Editing an antibody Fv against ferredoxin

The target is ferredoxin: MAKYTIVDKDTCIACGACGAAAPDIYDYDDEGIAFVTLDENKGVVEVPEVLEEDMIDAFEGCPTDSIKVADEPFEGDPLKFE

The starting Fv, numbered sequentially along each chain: VH: QVQLQESGPGLVKPSETLSLTCTVSGFTNKYDADHWVRQAPGKGLEWLGVIFVLGVTDYNTPFTSRLTISVDTSKNQFSLKLSSVTAADTAVYYCARSHRGAIEHWGQGTLVTVSS VL: EIVLTQSPDFQSVTPKEKVTITCRASQSVSKSLHWYQQKPDQSPKLLIKHASTLVSGIPSRFSGSGSGTDFTLTINSLEAEDAATYYCQQNYGALDTFGQGTKLEIK

Modelled complex:
Amino acid sequence: MAKYTIVDKDTCIACGACGAAAPDIYDYDDEGIAFVTLDENKGVVEVPEVLEEDMIDAFEGCPTDSIKVADEPFEGDPLKFE
Amino acid sequence: QVQLQESGPGLVKPSETLSLTCTVSGFTNKYDADHWVRQAPGKGLEWLGVIFVLGVTDYNTPFTSRLTISVDTSKNQFSLKLSSVTAADTAVYYCARSHRGAIEHWGQGTLVTVSS
Amino acid sequence: EIVLTQSPDFQSVTPKEKVTITCRASQSVSKSLHWYQQKPDQSPKLLIKHASTLVSGIPSRFSGSGSGTDFTLTINSLEAEDAATYYCQQNYGALDTFGQGTKLEIK
Repeated sequence: MAKYTIVDKDTCIACGACGAAAPDIYDYDDEGIAFVTLDENKGVVEVPEVLEEDMIDAFEGCPTDSIKVADEPFEGDPLKFE
Repeated sequence: QVQLQESGPGLVKPSETLSLTCTVSGFTNKYDADHWVRQAPGKGLEWLGVIFVLGVTDYNTPFTSRLTISVDTSKNQFSLKLSSVTAADTAVYYCARSHRGAIEHWGQGTLVTVSS
Repeated sequence: EIVLTQSPDFQSVTPKEKVTITCRASQSVSKSLHWYQQKPDQSPKLLIKHASTLVSGIPSRFSGSGSGTDFTLTINSLEAEDAATYYCQQNYGALDTFGQGTKLEIK
């Protein structure tokens, strides 16, 4: 089942948890805000299956719920499925 | 030190397909994405689309039916094909590479003229 | 689509003066806003990334600020070589977009 992820950069507090849980998916821009490295935070690249557990850990561990996960592409809108 | 260079025909007839190749030298990492951007004479910059490291493309809305961006990793190249061109597609075409979302590297640009 | 509106479109400026160029986004782009300089017959050059981070090799007279919808590029003491067109660009939304550009000329 396809999984997609995106960071809501407006709510991200730069806590560092998502990059620790899923370093192959999330990293930080020069201002410390998290983003998905796979697609420049567009939410359009299917997450490789081997990384799905790390993605779920980051999703569950985000203190502001800024990490989003869905079965369909976000197309640049972190709130698309809310 | 990443360098990009566009190549391809500078003259294309109306209704035909504009085809360009960008040759990239230097290392590619997981934070990079490759873009096409154009600039009509005397006008501003227009983003055409992107191809990400895993091969997924995203195109600007007016071009979704006419634009194809593809990659040939064996040659360190990515390409643009724009079908059904008109005079409105006359522009300087840039290939470019972003790093963490900012477009840090630009090709020199190549003028493509659409004319009979 | 996120529209970026720059102000002014054109400005004739005197060397050593402070120049301010603004970029307003139609919706929040957080800090995903970048500034480019383009001189005639040249490719764009990245000046400022992520709203405020100065790119290595760019003179310190350039600075950027802002977050969300309102962004500013400042040239603190203009030099003749700074005559160019300046663009903002966002990569927050589904599609990247550029502002319409701001042309600076030397008086």

All structures and binding outcomes here come from computed models of the complex, and none is measured.

Step 1 is light Ala94Leu in CDR-L3, where the alanine only grazes target Lys42, Glu75 and Gly76. The edit is predicted to be harmless, and the starting design remains the incumbent, the best design so far. Leucine reaches far enough to rest against target Glu75, but a hydrocarbon touching a charged residue apparently adds little.

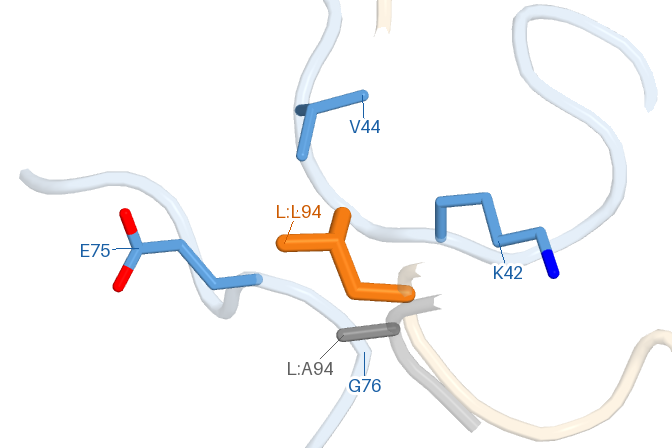
Light Ala94Leu, with the old side chain in gray, the new one in orange, and target Lys42, Val44, Glu75 and Gly76 in blue. The close-ups each come from a single predicted structure, whose polar contacts are dashed; only those that persist from model to model count as bonds in the text.

Step 2 is heavy Tyr31Leu in CDR-H1. The tyrosine hydrogen-bonds to target Asp27 and lies against both it and Thr37. The predicted effect is strongly negative, and tyrosine stays. The variant cannot be placed reliably on the target, so its contacts are unknown. Leucine may be a poor substitute for a broad aromatic ring with a polar tip.

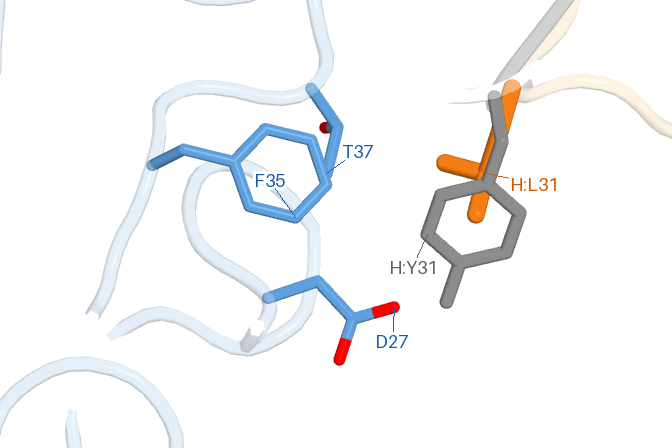
Heavy Tyr31Leu with target Asp27, Phe35 and Thr37.

Step 3 combines light Ser32Asp in CDR-L1 with light Ala94Leu. The serine hydrogen-bonds to target Lys9, while the alanine skims target Lys42, Glu75 and Gly76. The pair is predicted to be helpful, giving a new incumbent. Light Asp32 forms a salt bridge with target Lys9, and the leucine again meets target Glu75. Elsewhere, heavy Tyr31 gains contact with target Phe35, and light Thr53 stops packing against target Asp30. Since the leucine alone is neutral, the charge pair is the likelier source of the gain, though the edits may cooperate.

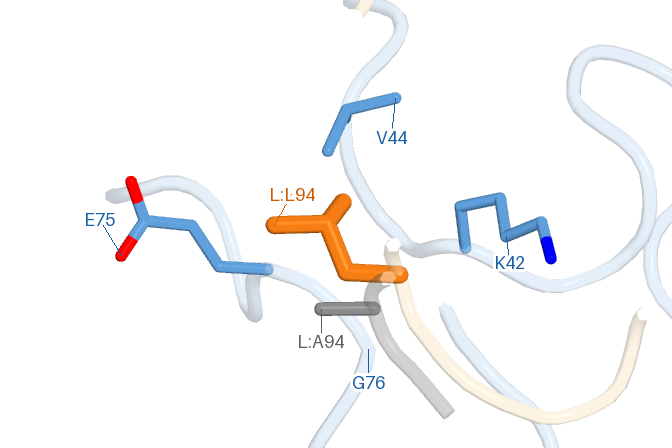
Light Ala94Leu with target Lys42, Val44, Glu75 and Gly76.

Step 4, heavy Phe52Tyr, adds a hydroxyl to a CDR-H2 ring lying across target Asp39, Glu40, Val44 and Val45. The predicted effect is neutral, so phenylalanine remains. Tyrosine keeps these contacts except target Val44 and makes no new hydrogen bond, suggesting that the ring does the useful work.

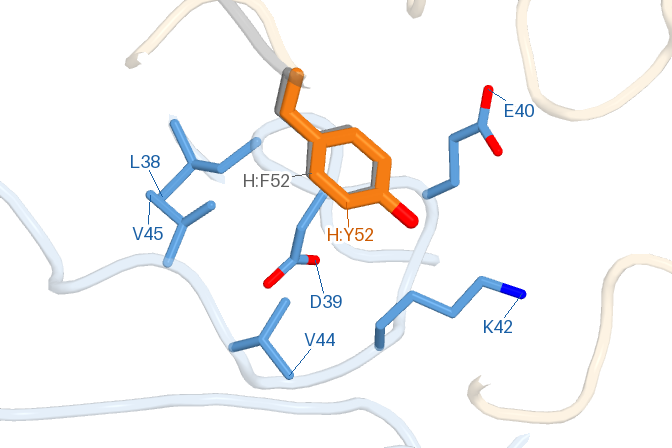
Heavy Phe52Tyr among target Asp39, Glu40, Val44 and Val45.

Step 5 reverses a CDR-H3 charge with heavy Arg100Glu. The arginine hydrogen-bonds to the backbone of target Tyr28 and leans on target Phe35. The edit is predicted to be harmless, and the incumbent stands. Glutamate still touches target Phe35, but loses the hydrogen bond and sits near the similarly charged target Asp27. That this costs so little suggests packing matters more than charge here.

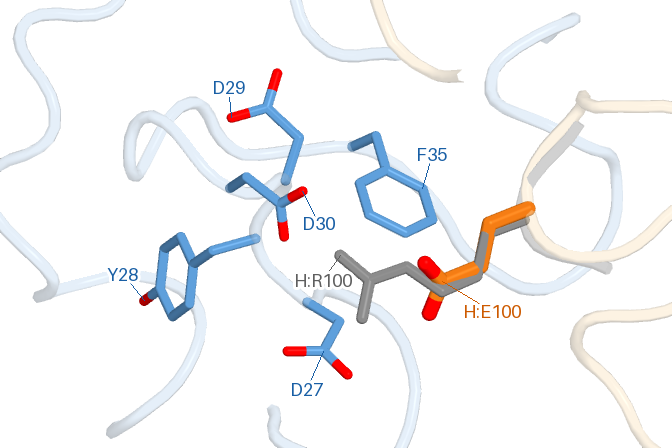
Heavy Arg100Glu near target Asp27, Tyr28, Asp30 and Phe35.

Step 6 is light Gly93Gln in CDR-L3, where the glycine backbone hydrogen-bonds to target Lys42. It is predicted to be severely harmful and is dropped. No dependable model of the complex emerges. The loop may need glycine's conformational freedom, or may lack room for a side chain while making that bond.

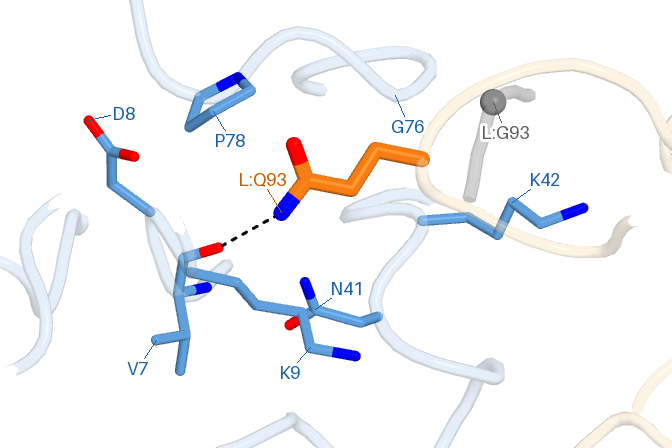
Light Gly93Gln with target Lys9, Asn41, Lys42 and Gly76.

Step 7 is light Thr53Asn in CDR-L2, whose threonine hydrogen-bonds to target Asp30 in the incumbent. Predicted binding is essentially unchanged, and threonine is kept. Asparagine bonds to the same partner, so either small polar side chain seems adequate.

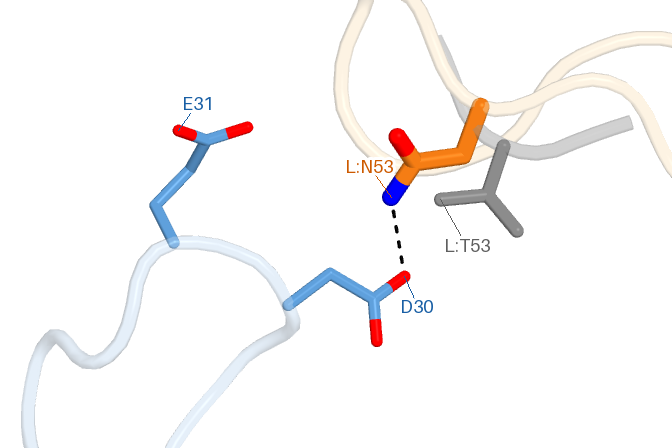
Light Thr53Asn beside target Asp30 and Glu31.

Step 8 pairs light Asn91Val with light Leu94Lys in CDR-L3. The asparagine's backbone hydrogen-bonds to target Lys42, and the leucine rests on target Glu75. Together the edits are predicted to be harmless, and neither is adopted. Valine preserves the backbone bond, which needs no polar side chain, while lysine lies against target Glu75 without forming a salt bridge. Heavy Gly101 gains a backbone hydrogen bond to target Glu40, and light Asp96 is no longer close to that like charge. However, heavy Val56 loses its packing with target Val44, as does light Tyr92 with target Lys9. These shifts may roughly cancel.

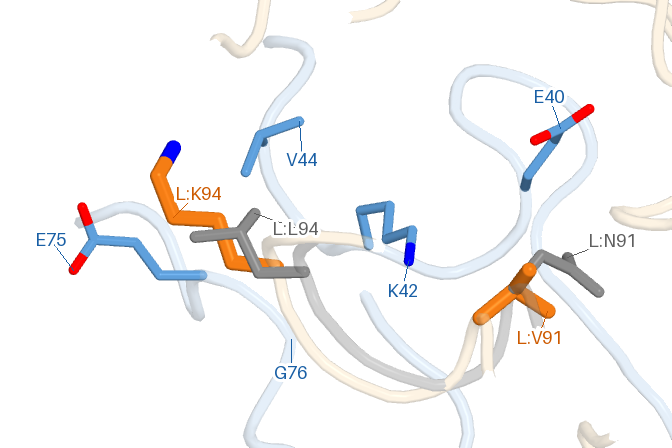
Light Asn91Val and Leu94Lys with target Glu40, Lys42 and Glu75.

Step 9 is heavy Leu54Tyr in CDR-H2, where the leucine sits against target Val45. The predicted effect is positive, and this design becomes the incumbent. Tyrosine keeps that contact and extends to target Pro48. Heavy Phe52 now also touches target Lys42, heavy Val53 meets target Val45, and the heavy Gly101 backbone hydrogen-bonds to target Glu40. Aromatic rings pack well against proline, and covering more of this nonpolar patch plausibly seats the whole loop better.

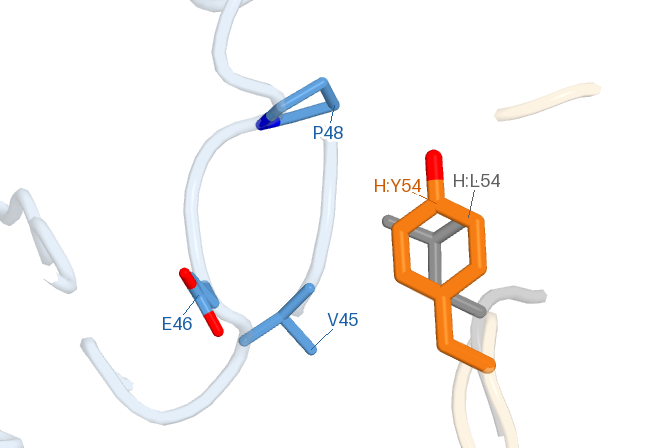
Heavy Leu54Tyr with target Val45, Glu46 and Pro48.

Step 10 joins heavy Asp58Val in CDR-H2 to heavy Ile103Phe in CDR-H3. The aspartate only brushes target Lys42 and Val44, and the isoleucine has no consistent contact with the target. The combination is predicted to be helpful, and both edits enter the incumbent. The contacts do not explain why, as valine merely grazes target Val44 and phenylalanine finds no regular partner. Removing a negative charge near an acidic target could help, as could better packing within the Fv, but neither edit is tested alone.

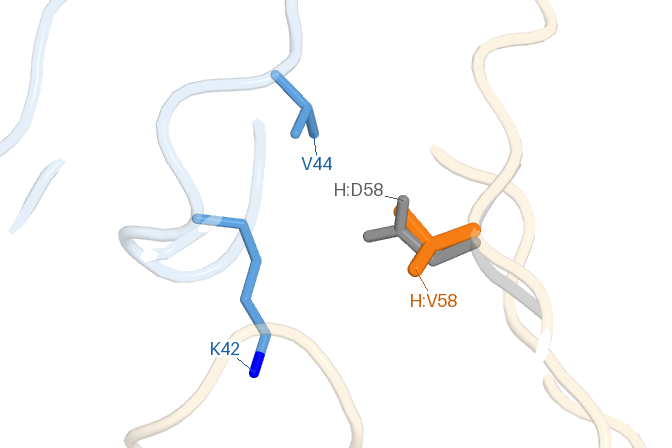
Heavy Asp58Val near target Lys42 and Val44.

Step 11, light Gly93Arg, replaces the glycine whose backbone bonds to target Lys42. The edit is predicted to be harmful, and glycine stays. Arginine lies against target Asp77 and forms a salt bridge with it, but the backbone bond is gone. Together with the glutamine result, this suggests that a long side chain disturbs a loop arrangement worth more than the new charge pair.

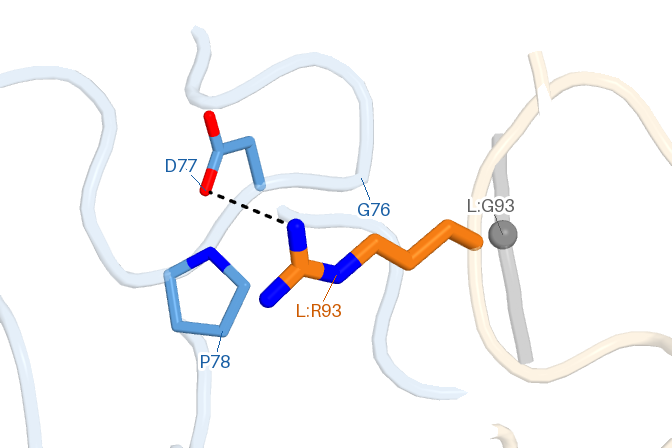
Light Gly93Arg with target Gly76, Asp77 and Pro78.

Step 12 combines heavy Val53Ala in CDR-H2 with light Leu94Pro in CDR-L3. The valine contacts target Val45, and the leucine target Glu75. The predicted effect is strongly negative, leaving the incumbent in place. Alanine hardly reaches target Val45, and proline sits on target Gly76 instead of Glu75. Lost hydrophobic packing could be responsible, as could a rigid proline beside light Gly93.

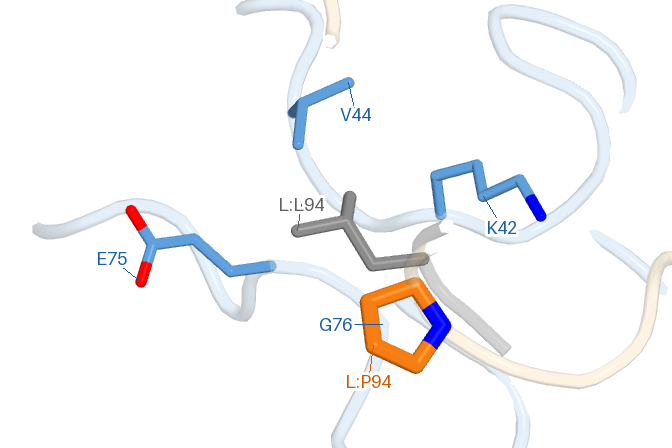
Light Leu94Pro with target Lys42, Val44, Glu75 and Gly76.

Step 13 pairs heavy Val53Pro with light Leu94Pro, again replacing residues that touch target Val45 and Glu75. This pair is predicted to be very harmful too, and is discarded. Heavy Pro53 only skims target Leu38 and Val45, light Pro94 rests on target Gly76, and heavy Tyr54 loses target Pro48. The shared light proline is a natural suspect, but both variants also weaken the packing at heavy position 53, so the cause remains open.

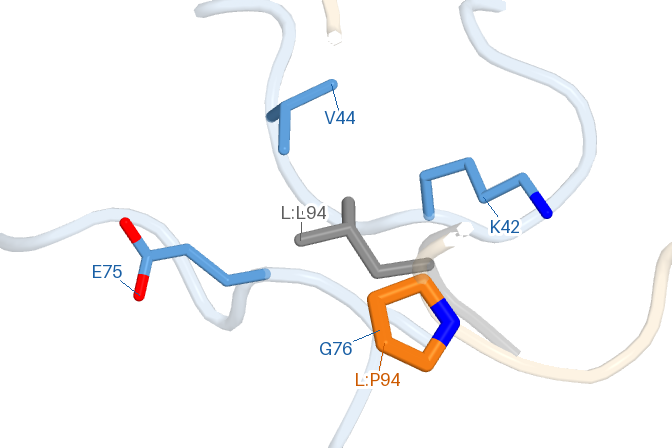
Light Leu94Pro beside target Lys42, Val44, Glu75 and Gly76.

Step 14 is heavy Lys30Glu in CDR-H1 with heavy Glu104Asp in CDR-H3. The lysine lightly touches target Pro23 and Thr37, and the glutamate has no lasting target contact. The edits are predicted to be harmless and are not carried forward. Neither new residue engages the target consistently, which may explain the tolerance. Heavy Tyr31 gains target Leu38 while losing Phe35 and Asp27, hydrogen bond included, so its value probably does not rest on that bond alone.

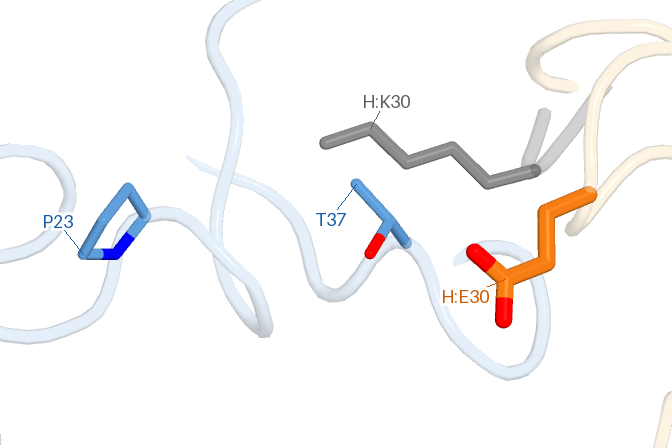
Heavy Lys30Glu near target Pro23 and Thr37.

Step 15 makes light Asn91Thr and light Tyr92Arg in CDR-L3. The asparagine's backbone bonds to target Lys42, and the tyrosine hydrogen-bonds to target Asp10. The predicted effect is neutral, and the incumbent holds. Threonine keeps the backbone bond, and arginine forms a salt bridge with target Asp10. Heavy Arg100 gains a backbone hydrogen bond to target Glu40, while heavy Tyr31 again trades target Asp27 and Phe35 for Leu38. The new interactions appear to be worth about as much as the old.

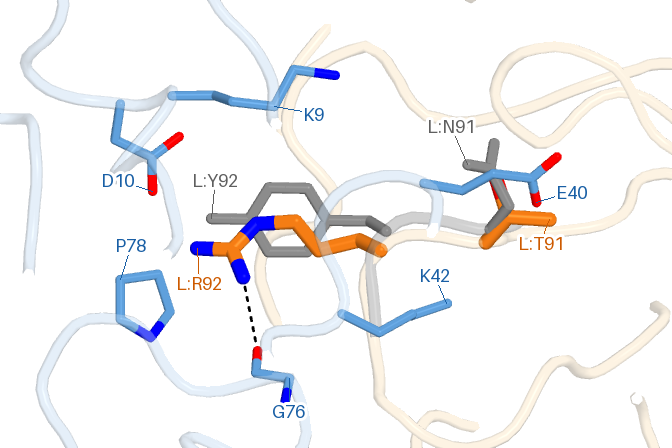
Light Asn91Thr and Tyr92Arg with target Lys9, Asp10, Glu40 and Lys42.

The best design overall is the incumbent from step 10, carrying light Ser32Asp and Ala94Leu with heavy Leu54Tyr, Asp58Val and Ile103Phe. It is predicted to bind far better than the start, and its interface is modelled with confidence.

Its sequence is: VH: QVQLQESGPGLVKPSETLSLTCTVSGFTNKYDADHWVRQAPGKGLEWLGVIFVYGVTVYNTPFTSRLTISVDTSKNQFSLKLSSVTAADTAVYYCARSHRGAFEHWGQGTLVTVSS VL: EIVLTQSPDFQSVTPKEKVTITCRASQSVSKDLHWYQQKPDQSPKLLIKHASTLVSGIPSRFSGSGSGTDFTLTINSLEAEDAATYYCQQNYGLLDTFGQGTKLEIK

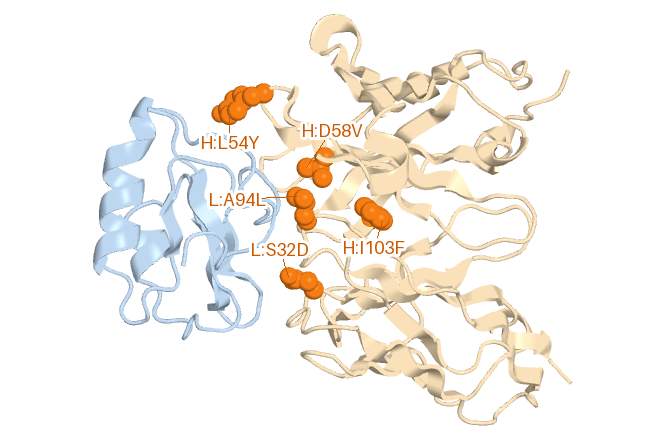
The final complex, with ferredoxin in pale blue, the Fv in pale orange and the side chains that differ from the start as orange spheres.

Against this ferredoxin, the predictions favor a CDR-H2 that covers target Val44, Val45 and Pro48, with an aromatic ring at heavy 52, tyrosine at heavy 54 and the valines at heavy 53 and 56 retained. They also favor tyrosine at heavy 31, beside target Asp27, Phe35 and Thr37. Although the target is acidic, its lysines anchor the modelled light chain: light Asp32 pairs with target Lys9, while light Asp96 and the backbone at light 91 and 93 hold target Lys42. Heavy Ser98 and Gly101 add hydrogen bonds to target Glu40. Heavy Val58 and Phe103 are favored as a pair, for unclear reasons.

The models tolerate the substitutions tried at heavy 30, 100 and 104 and light 53, 91 and 92. They argue against leucine at heavy 31, long side chains in place of light Gly93, and proline at light 94 combined with alanine or proline at heavy 53. A new salt bridge is not expected to pay if it disrupts the CDR-L3 backbone's hold on target Lys42.